Side-chain changes in an antibody Fv directed at a Veillonella DUF1934 protein

The site on this DUF1934 domain-containing protein from Veillonella posed a problem of mixed chemistry. Its strands and loops placed aliphatic and aromatic side chains beside acidic and basic ones, so a binder had to cover nonpolar surface while accommodating the neighbouring charges. All structures and binding outcomes described here were computed, and none was measured.

Target sequence: MEQIKRKDETLYIGSDWSRVYEIKGMDLKDATAICKFRDTNDTLLIEAECTIQDNRIYLTVKSALSLKIPRGVKQGKYDIFLIGNTYTYKIMMGSITFIPDVSMH

Starting Fv: VH: QVQLQQSGAELSKPGASVKMSCKASGYSFTKHDMHWIKQRPGQGLEWIGYIRPYDGNTEYNQNFKDKATLTADKSSSTAYMELSSLTSEDSAVYYCARYENGFDYWGQGTTLTVSS VL: DIQLTQSPSSLAVSAGDNVTMSCKSSQSESKEFKVPELGAWYQQKPGQSPKLLIYWNEVRFSGVPDRFTGSGSGTDFTLTISRVQVEDLAIYYCHQDDDSHTFGGGTKLEIK

Predicted starting complex, target first:
């Protein structure tokens, strides 16, 4: 029965964003991970690509996906769920600051 | 091609202040946090804090909250650190470093000597 | 706030040897975390600034030779240098980002 890890994040829109997290004390065979980003009103903005290899969770928001975040959204929140055959755990959560791409081309 | 060019060595007296600079080139300055790290002679690395150049947001190591002030100028792609109320304990090399899943690029360091 | 303990503090080896150094996080002494932070490794040659070698425990930074290998867990991780070269003379630092950035005390590598 572990604490939910709280970590605030920054995402630079128009750049790739990647994170790797290790899960200790749990078998991740056949598990899936879900990472959703929402604005402060709980509207879904984007969902990270999540993969699991061994005991690690790999999250990616490619630059093209981040461009789908509406202009003017500067603050949001995210969480990470780990879902296995017999369980669903929220393992991480935090606030996120979205930094717009100044060099729009 | 990423380069962080720091200002030159400083010689200061106790009680004074000093402001040093870190000019970024080869990348978009506003797309990465800029960190500052202290290394006393013959000793390890100590994190001071960071600034987010896009909006000026800062965070400091508790040990440096009353010592260091971080600023950035987006138009010149330059980060600054001011150290106040200098003592001999502030004599060190100070690095700026860009953070991306690790401190991937470092400046060459600015040596500060505080002597009476 | 975590502490990182590096070992050994120093070592001297011959060129061509393999060396291993370790970093232990005080997170391993924590009783209730499930998602430990991953670590990074830096090389600082005499008179130079540090250079990133490894991040996320095991990913080599661009341009780092494959004789540098990272492994281990977020609470106990290692740097291995295969076939040590004379130019590997440096101090090596481990690092984790857990609310603040923490560095280990360093491992000094000398080449005989």
């Amino acid at each position: 029965m572990e604490q939910i890890k709280r970590k605030d994040e920054t995402l630079y829109i128009g750049s790739d964003w990647s994170r790797v997290y290790e899960i200790k004390g749990m078998d991740l065979k056949d598990a899936t991970a879900i990472c959703k980003f929402r604005d402060t009103n709980d509207t879904l903005l984007i969902e990270a690509e999540c993969t699991i290899q061994d005991n690690r969770i790999y999250l990616t928001v490619k630059s093209a996906l981040s461009l789908k975040i509406p202009r003017g959204v500067k603050q949001g929140k995210y969480d990470i769920f780990l879902i296995g055959n017999t369980y669903t755990y929220k393992i991480m959560m935090g606030s996120i600051t979205f930094i717009p791409d100044v060099s729009m081309h | 091609q990423v380069q962080l060019q720091q200002s030159g060595a400083e010689l200061s007296k106790p009680g004074a202040s000093v402001k040093m600079s870190c000019k970024a080139s080869g990348y978009s300055f506003t797309k990465h946090d800029m960190h500052w790290i202290k290394q006393r002679p013959g000793q390890g690395l100590e994190w001071i804090g960071y600034i987010r150049p896009y909006d000026g947001n800062t965070e400091y190591n508790q040990n440096f909250k009353d010592k260091a002030t971080l600023t950035a100028d987006k138009s010149s792609s330059t980060a600054y650190m001011e150290l106040s109320s200098l003592t001999s304990e502030d004599s060190a090399v100070y690095y700026c470093a860009r953070y991306e899943n690790g401190f991937d690029y470092w400046g060459q360091g600015t040596t500060l000597t505080v002597s009476s | 706030d975590i502490q990182l303990t590096q070992s050994p503090s120093s070592l001297a080896v011959s060129a061509g040897d393999n060396v291993t150094m370790s970093c232990k996080s005080s997170q391993s002494e924590s009783k209730e975390f499930k998602v430990p932070e991953l670590g990074a490794w830096y090389q600082q040659k005499p008179g130079q600034s540090p250079k990133l070698l490894i991040y996320w425990n095991e990913v080599r930074f661009s341009g780092v030779p494959d004789r540098f290998t990272g492994s281990g867990s977020g609470t106990d991780f290692t740097l291995t240098i295969s076939r040590v070269q004379v130019e590997d003379l440096a101090i090596y630092y481990c690092h984790q980002d857990d609310d603040s950035h923490t560095f280990g005390g360093g491992t000094k590598l000398e080449i005989k």

Residues are numbered sequentially along each chain, without an antibody numbering scheme. Binder residues are marked heavy or light, and all others belong to the target. In the starting model, heavy CDR-H1 and CDR-H2 faced T10, Y12 and the stretch from T97 to D101, while the light chain met K5, K7, R56 and the segment from S18 to K24. Each trial was compared with the template, meaning the best design up to that point.

Trial 1 combined heavy N101G + light E37T. Heavy N101, in CDR-H3, only grazed S18 and R19, whereas light E37, in CDR-L1, lay against K5 and formed salt bridges with K5 and K7. The variant was expected to bind far more weakly than the template. No reliable complex emerged. Loss of the salt bridges was a plausible cause, but this trial could not separate it from the added flexibility of glycine.

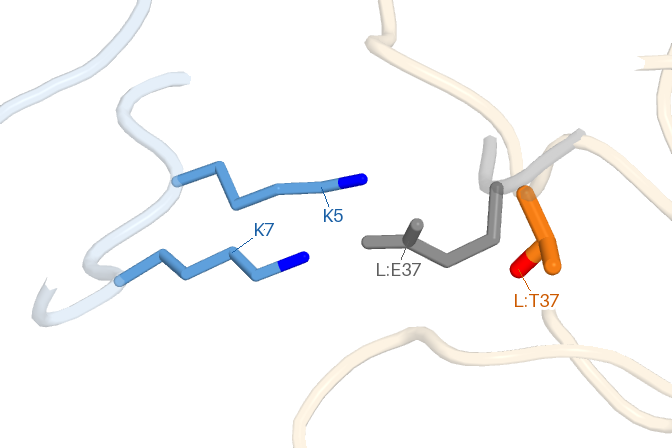
Light E37T beside target K5 and K7, with the old side chain in gray, the new one in orange and target residues in blue. Here and below, any dashes link polar atoms that lie close in one sampled model; the text follows the consensus of the predictions, so the two can differ.

Trial 2 made light L38H in CDR-L1, where the leucine rested on V20 and E22. With this mutation, the binder was predicted to engage the target much less readily. Its placement became uncertain, possibly because a flat, polar imidazole could not reproduce the leucine's nonpolar fit against the strand.

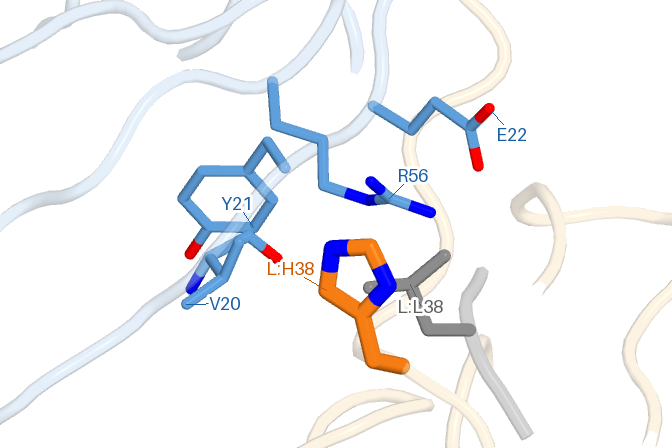
Light L38H with target V20, Y21, E22 and R56.

Trial 3 introduced heavy D33N in CDR-H1, replacing an aspartate that hydrogen-bonded to Y12. Once the mutation was in place, modelled binding was looser. The asparagine kept the hydrogen bond, so the contacts did not explain the decline. The carboxylate's charge may have mattered, since the amide was nearly identical in shape.

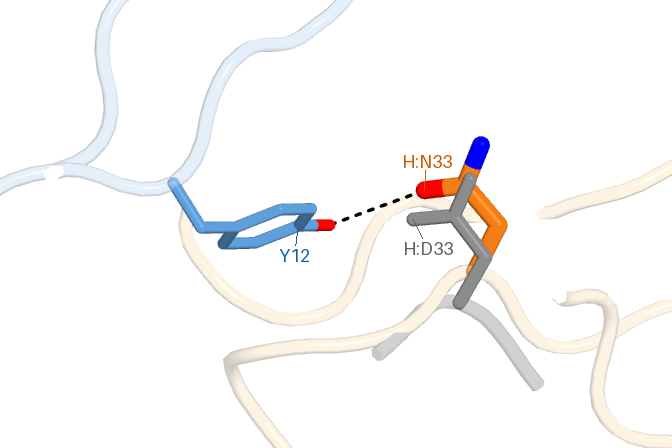
Heavy D33N with target Y12.

Trial 4 tested light E32L, at a CDR-L1 position with no persistent target contact. In terms of predicted binding, this was a step backward. The leucine reached Y89 and light D97 gained a backbone hydrogen bond to K7, but framework residue light G72 lost its backbone hydrogen bond to R56. These changes suggested a shift of the light chain that the new nonpolar contact did not repay.

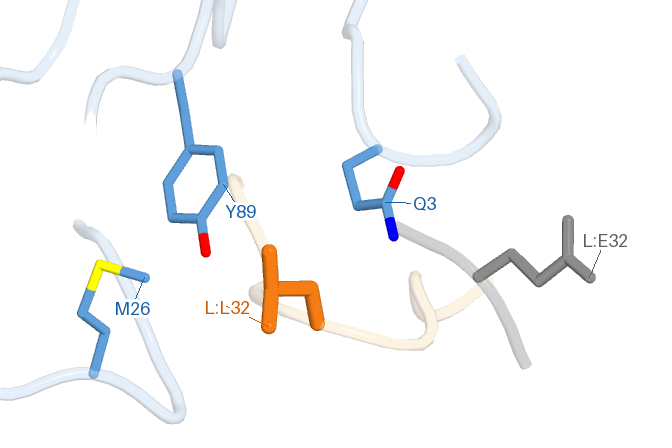
Light E32L with target Q3, M26 and Y89, the old binder laid onto the new pose.

Trial 5 made light V35I in CDR-L1. The valine sat against K5, Y21, I23 and M92 and made a backbone hydrogen bond to K5. Under this mutation, the computed interaction was essentially unaffected. Isoleucine preserved those contacts and added I91, while the bond from light G72 to R56 disappeared. The pocket apparently had room for an extra carbon without rewarding it, and valine was retained.

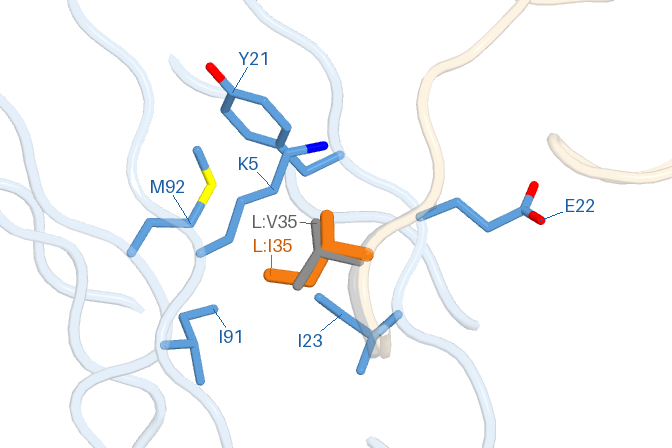
Light V35I among target K5, Y21, E22, I23, I91 and M92.

Trial 6 introduced heavy Y54L in CDR-H2, where the tyrosine ring covered I99 and P100. With the template as the baseline, the mutation sharply lowered predicted affinity. The Fv no longer took up a well-defined position. Hydrophobicity alone seemed insufficient, perhaps because leucine lacked the broad aromatic face that suits a proline ring.

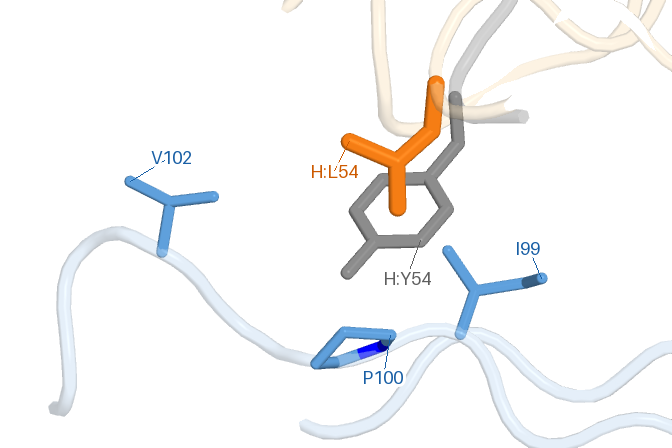
Heavy Y54L with target I99, P100 and V102.

Trial 7 tested heavy N57Y, at a CDR-H2 position that made no lasting contact with the target. The variant was expected to bind more tightly than the template. The tyrosine made no lasting contact either, leaving the gain unexplained, although an indirect effect on the loop was conceivable. This design became the template.

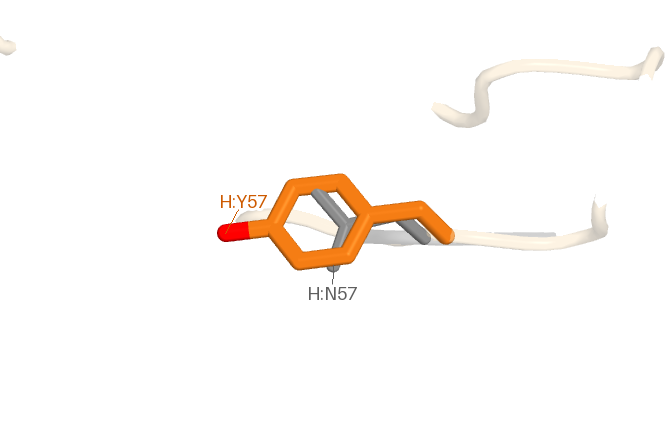
Heavy N57Y, with no target residue close enough to be drawn.

Trial 8 made light E37T alone, replacing the glutamate that leaned on K5 and paired with the charges of K5 and K7. Carrying this mutation, the binder was predicted to recognise the target far less readily. No dependable pose was found. The mutation was therefore damaging even without heavy N101G, probably because a short, neutral threonine could neither reach the lysines nor offset their charge.

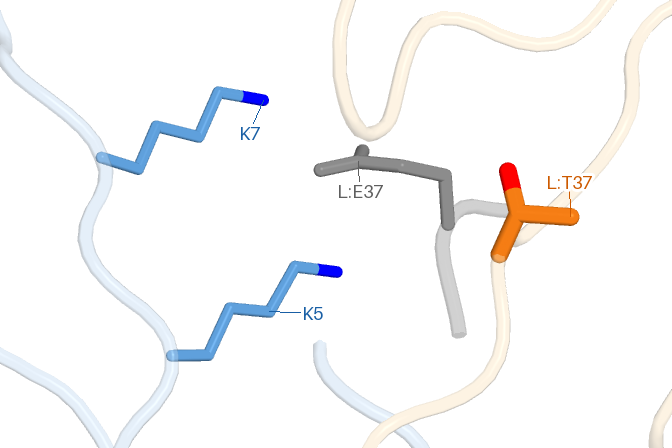
Light E37T with target K5 and K7.

Trial 9 introduced heavy K31Y in CDR-H1, where the lysine formed a salt bridge with D101. After the exchange, the binder held the target more loosely in the prediction. The tyrosine settled against Y12, I99 and V102, but this nonpolar contact apparently did not compensate for the lost ion pair.

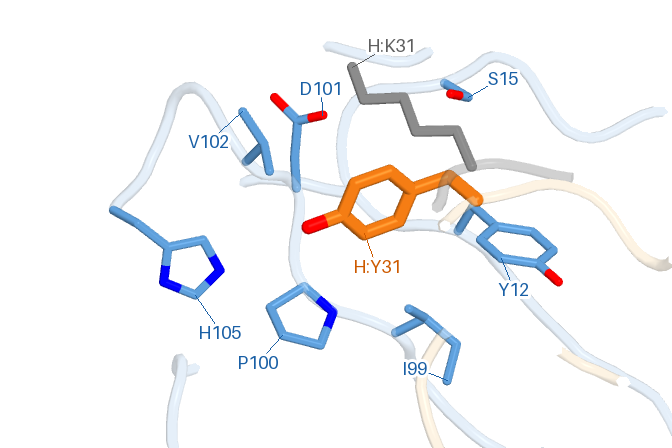
Heavy K31Y with nearby target residues, including Y12, I99, D101 and V102.

Trial 10 tested light L38I, exchanging the leucine over V20 and E22 for its isomer. For predicted binding, this was a large step backward. The complex could not be modelled with confidence. Because size and hydrophobicity were conserved, shape was the likely issue: isoleucine branches closer to the backbone and may have fitted poorly against the strand or within its own loop.

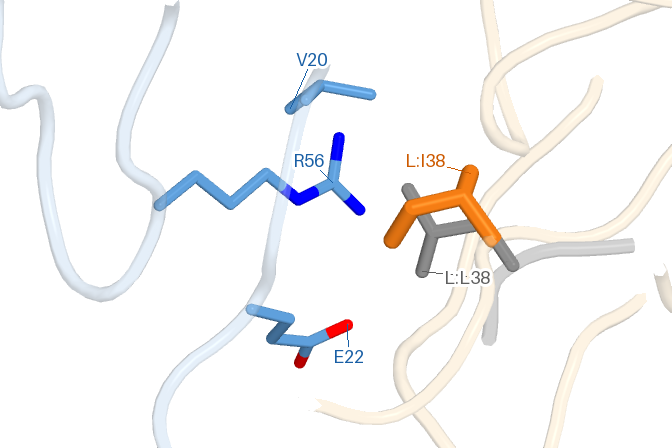
Light L38I with target V20, E22 and R56.

Trial 11 combined heavy D33S + light L38R, replacing the aspartate bonded to Y12 and the leucine in contact with V20 and E22. Under these mutations, the computed interaction was strongly disfavoured. No credible binding arrangement remained. The result agreed with the earlier sensitivity of both positions, but could not be assigned to either the lost carboxylate or the long, charged replacement for leucine.

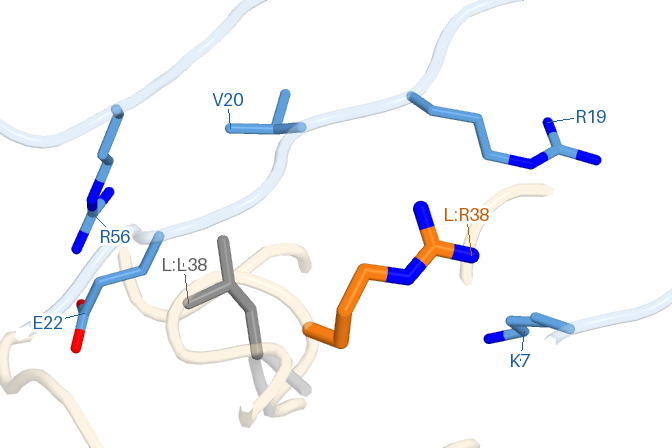
Light L38R with target K7, R19, V20, E22 and R56, the variant laid onto the earlier design's pose.

Trial 12 made heavy K31E, at the lysine paired with D101. Relative to the template, predicted affinity fell steeply. The glutamate only brushed Y12, S15, D101 and V102. Elsewhere, light E29 gained a salt bridge with K24, and light V35 lost contact with M92. Turning an attraction to D101 into a repulsion was the likeliest cause.

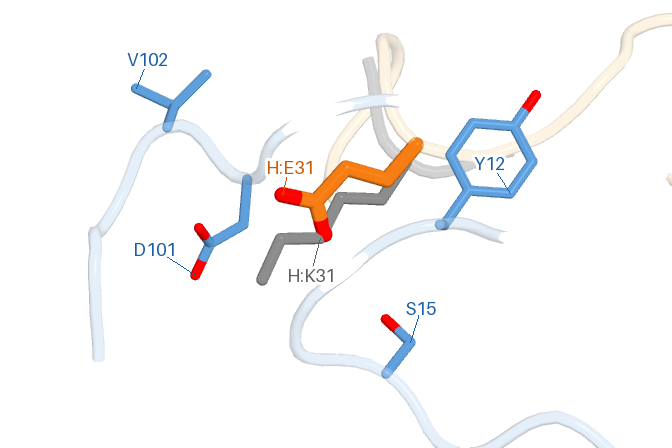
Heavy K31E with target Y12, S15, D101 and V102.

Trial 13 introduced heavy K31R, again replacing the salt-bridge partner of D101. This variant was expected to bind more tightly than the template. The arginine hydrogen-bonded to S15 and to the backbone of Y12, I13 and P100, and lay against Y12 and D101, although the salt bridge itself was no longer seen. Its guanidinium group probably helped by keeping positive charge near D101 while offering more hydrogen-bond donors than lysine. The mutation joined heavy N57Y in the template.

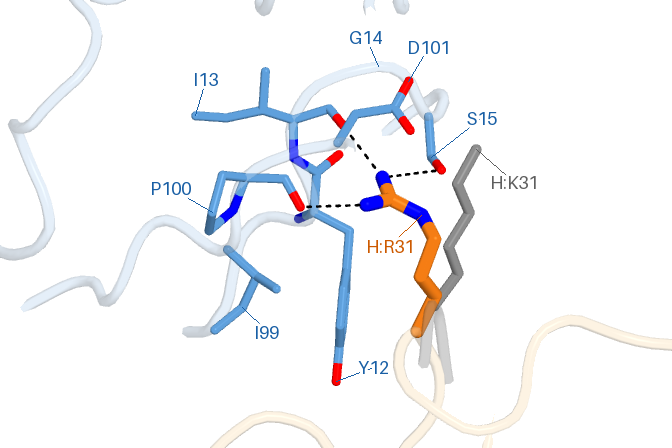
Heavy K31R with surrounding target residues, including Y12, I13, S15, P100 and D101.

Trial 14 tested heavy Y54R, at the tyrosine spanning I99 and P100. So mutated, the binder was predicted to bind much less readily. Its position on the target was unresolved. A flexible, charged side chain presumably suited this nonpolar patch poorly, and together with the leucine result this pointed to a preference for the aromatic ring.

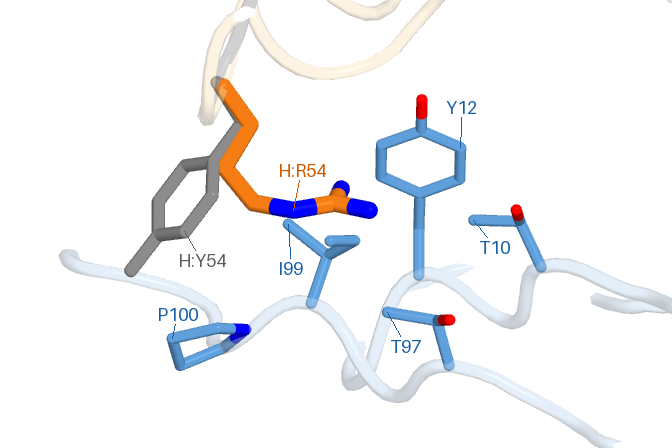
Heavy Y54R with target T10, Y12, T97, I99 and P100, the variant laid onto the earlier design's pose.

Trial 15 combined heavy D33E + light P36R. The aspartate hydrogen-bonded to Y12, and the proline, in CDR-L1, rested against E22 and K24. Once both mutations were made, modelled binding was tighter. Heavy E33 kept the negative charge but only skimmed T10 and Y12. Light R36 formed a backbone-to-backbone hydrogen bond with E22 and lay along K24 despite their like charges. Light V35 gained contact with I91 but lost its backbone bond to K5, and light L38 lost contact with E22. Replacing proline freed a backbone NH, which may have allowed the bond to E22, but neither mutation was tested alone. Both were carried forward.

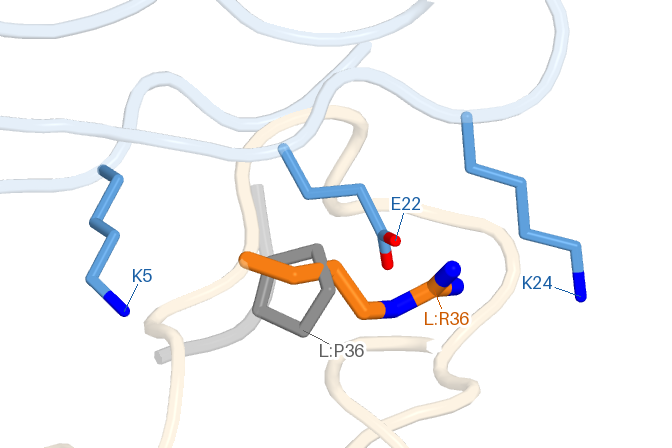
Light P36R with target K5, E22 and K24.

The best design overall was heavy K31R + heavy D33E + heavy N57Y + light P36R. Its interface was modelled with confidence, and it was predicted to bind far better than the starting Fv.

Final Fv: VH: QVQLQQSGAELSKPGASVKMSCKASGYSFTRHEMHWIKQRPGQGLEWIGYIRPYDGYTEYNQNFKDKATLTADKSSSTAYMELSSLTSEDSAVYYCARYENGFDYWGQGTTLTVSS VL: DIQLTQSPSSLAVSAGDNVTMSCKSSQSESKEFKVRELGAWYQQKPGQSPKLLIYWNEVRFSGVPDRFTGSGSGTDFTLTISRVQVEDLAIYYCHQDDDSHTFGGGTKLEIK

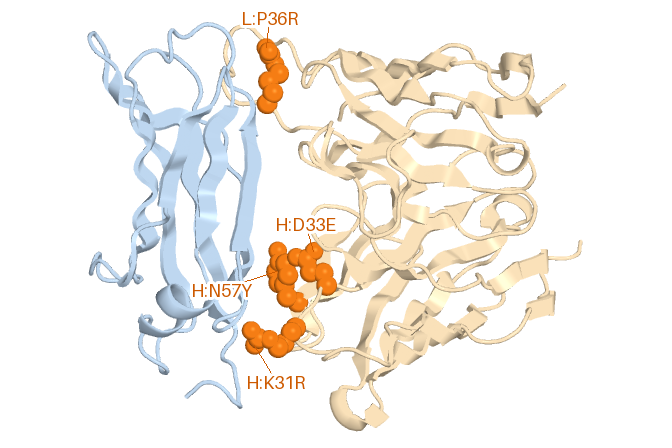
The whole final complex, with the target in pale blue, the binder in pale orange and side chains that differ from the start as orange spheres.

On the heavy chain, the predictions favoured a positive, donor-rich side chain at position 31, preferably arginine, and an aromatic ring at 54 over I99 and P100. They were consistent with an acid at 33 and, for unclear reasons, preferred tyrosine to asparagine at 57. On the light chain, they favoured glutamate at 37 facing K5 and K7, leucine at 38 against V20, and either valine or isoleucine at 35. Backbone bonds from light K34 and R36 to K24 and E22 also held CDR-L1 to the target. Heavy R52 at T10, light W56 over S18 to V20, and salt bridges from light E58, D97 and D98 to R56, K7 and K5, respectively, contributed contacts but were never varied. The predictions argued against removing or reversing the charges facing D101 and the lysines, replacing heavy Y54 with a non-aromatic residue, reshaping light L38 even conservatively, and trading charged residues for nonpolar contact, as at heavy 31 and light 32.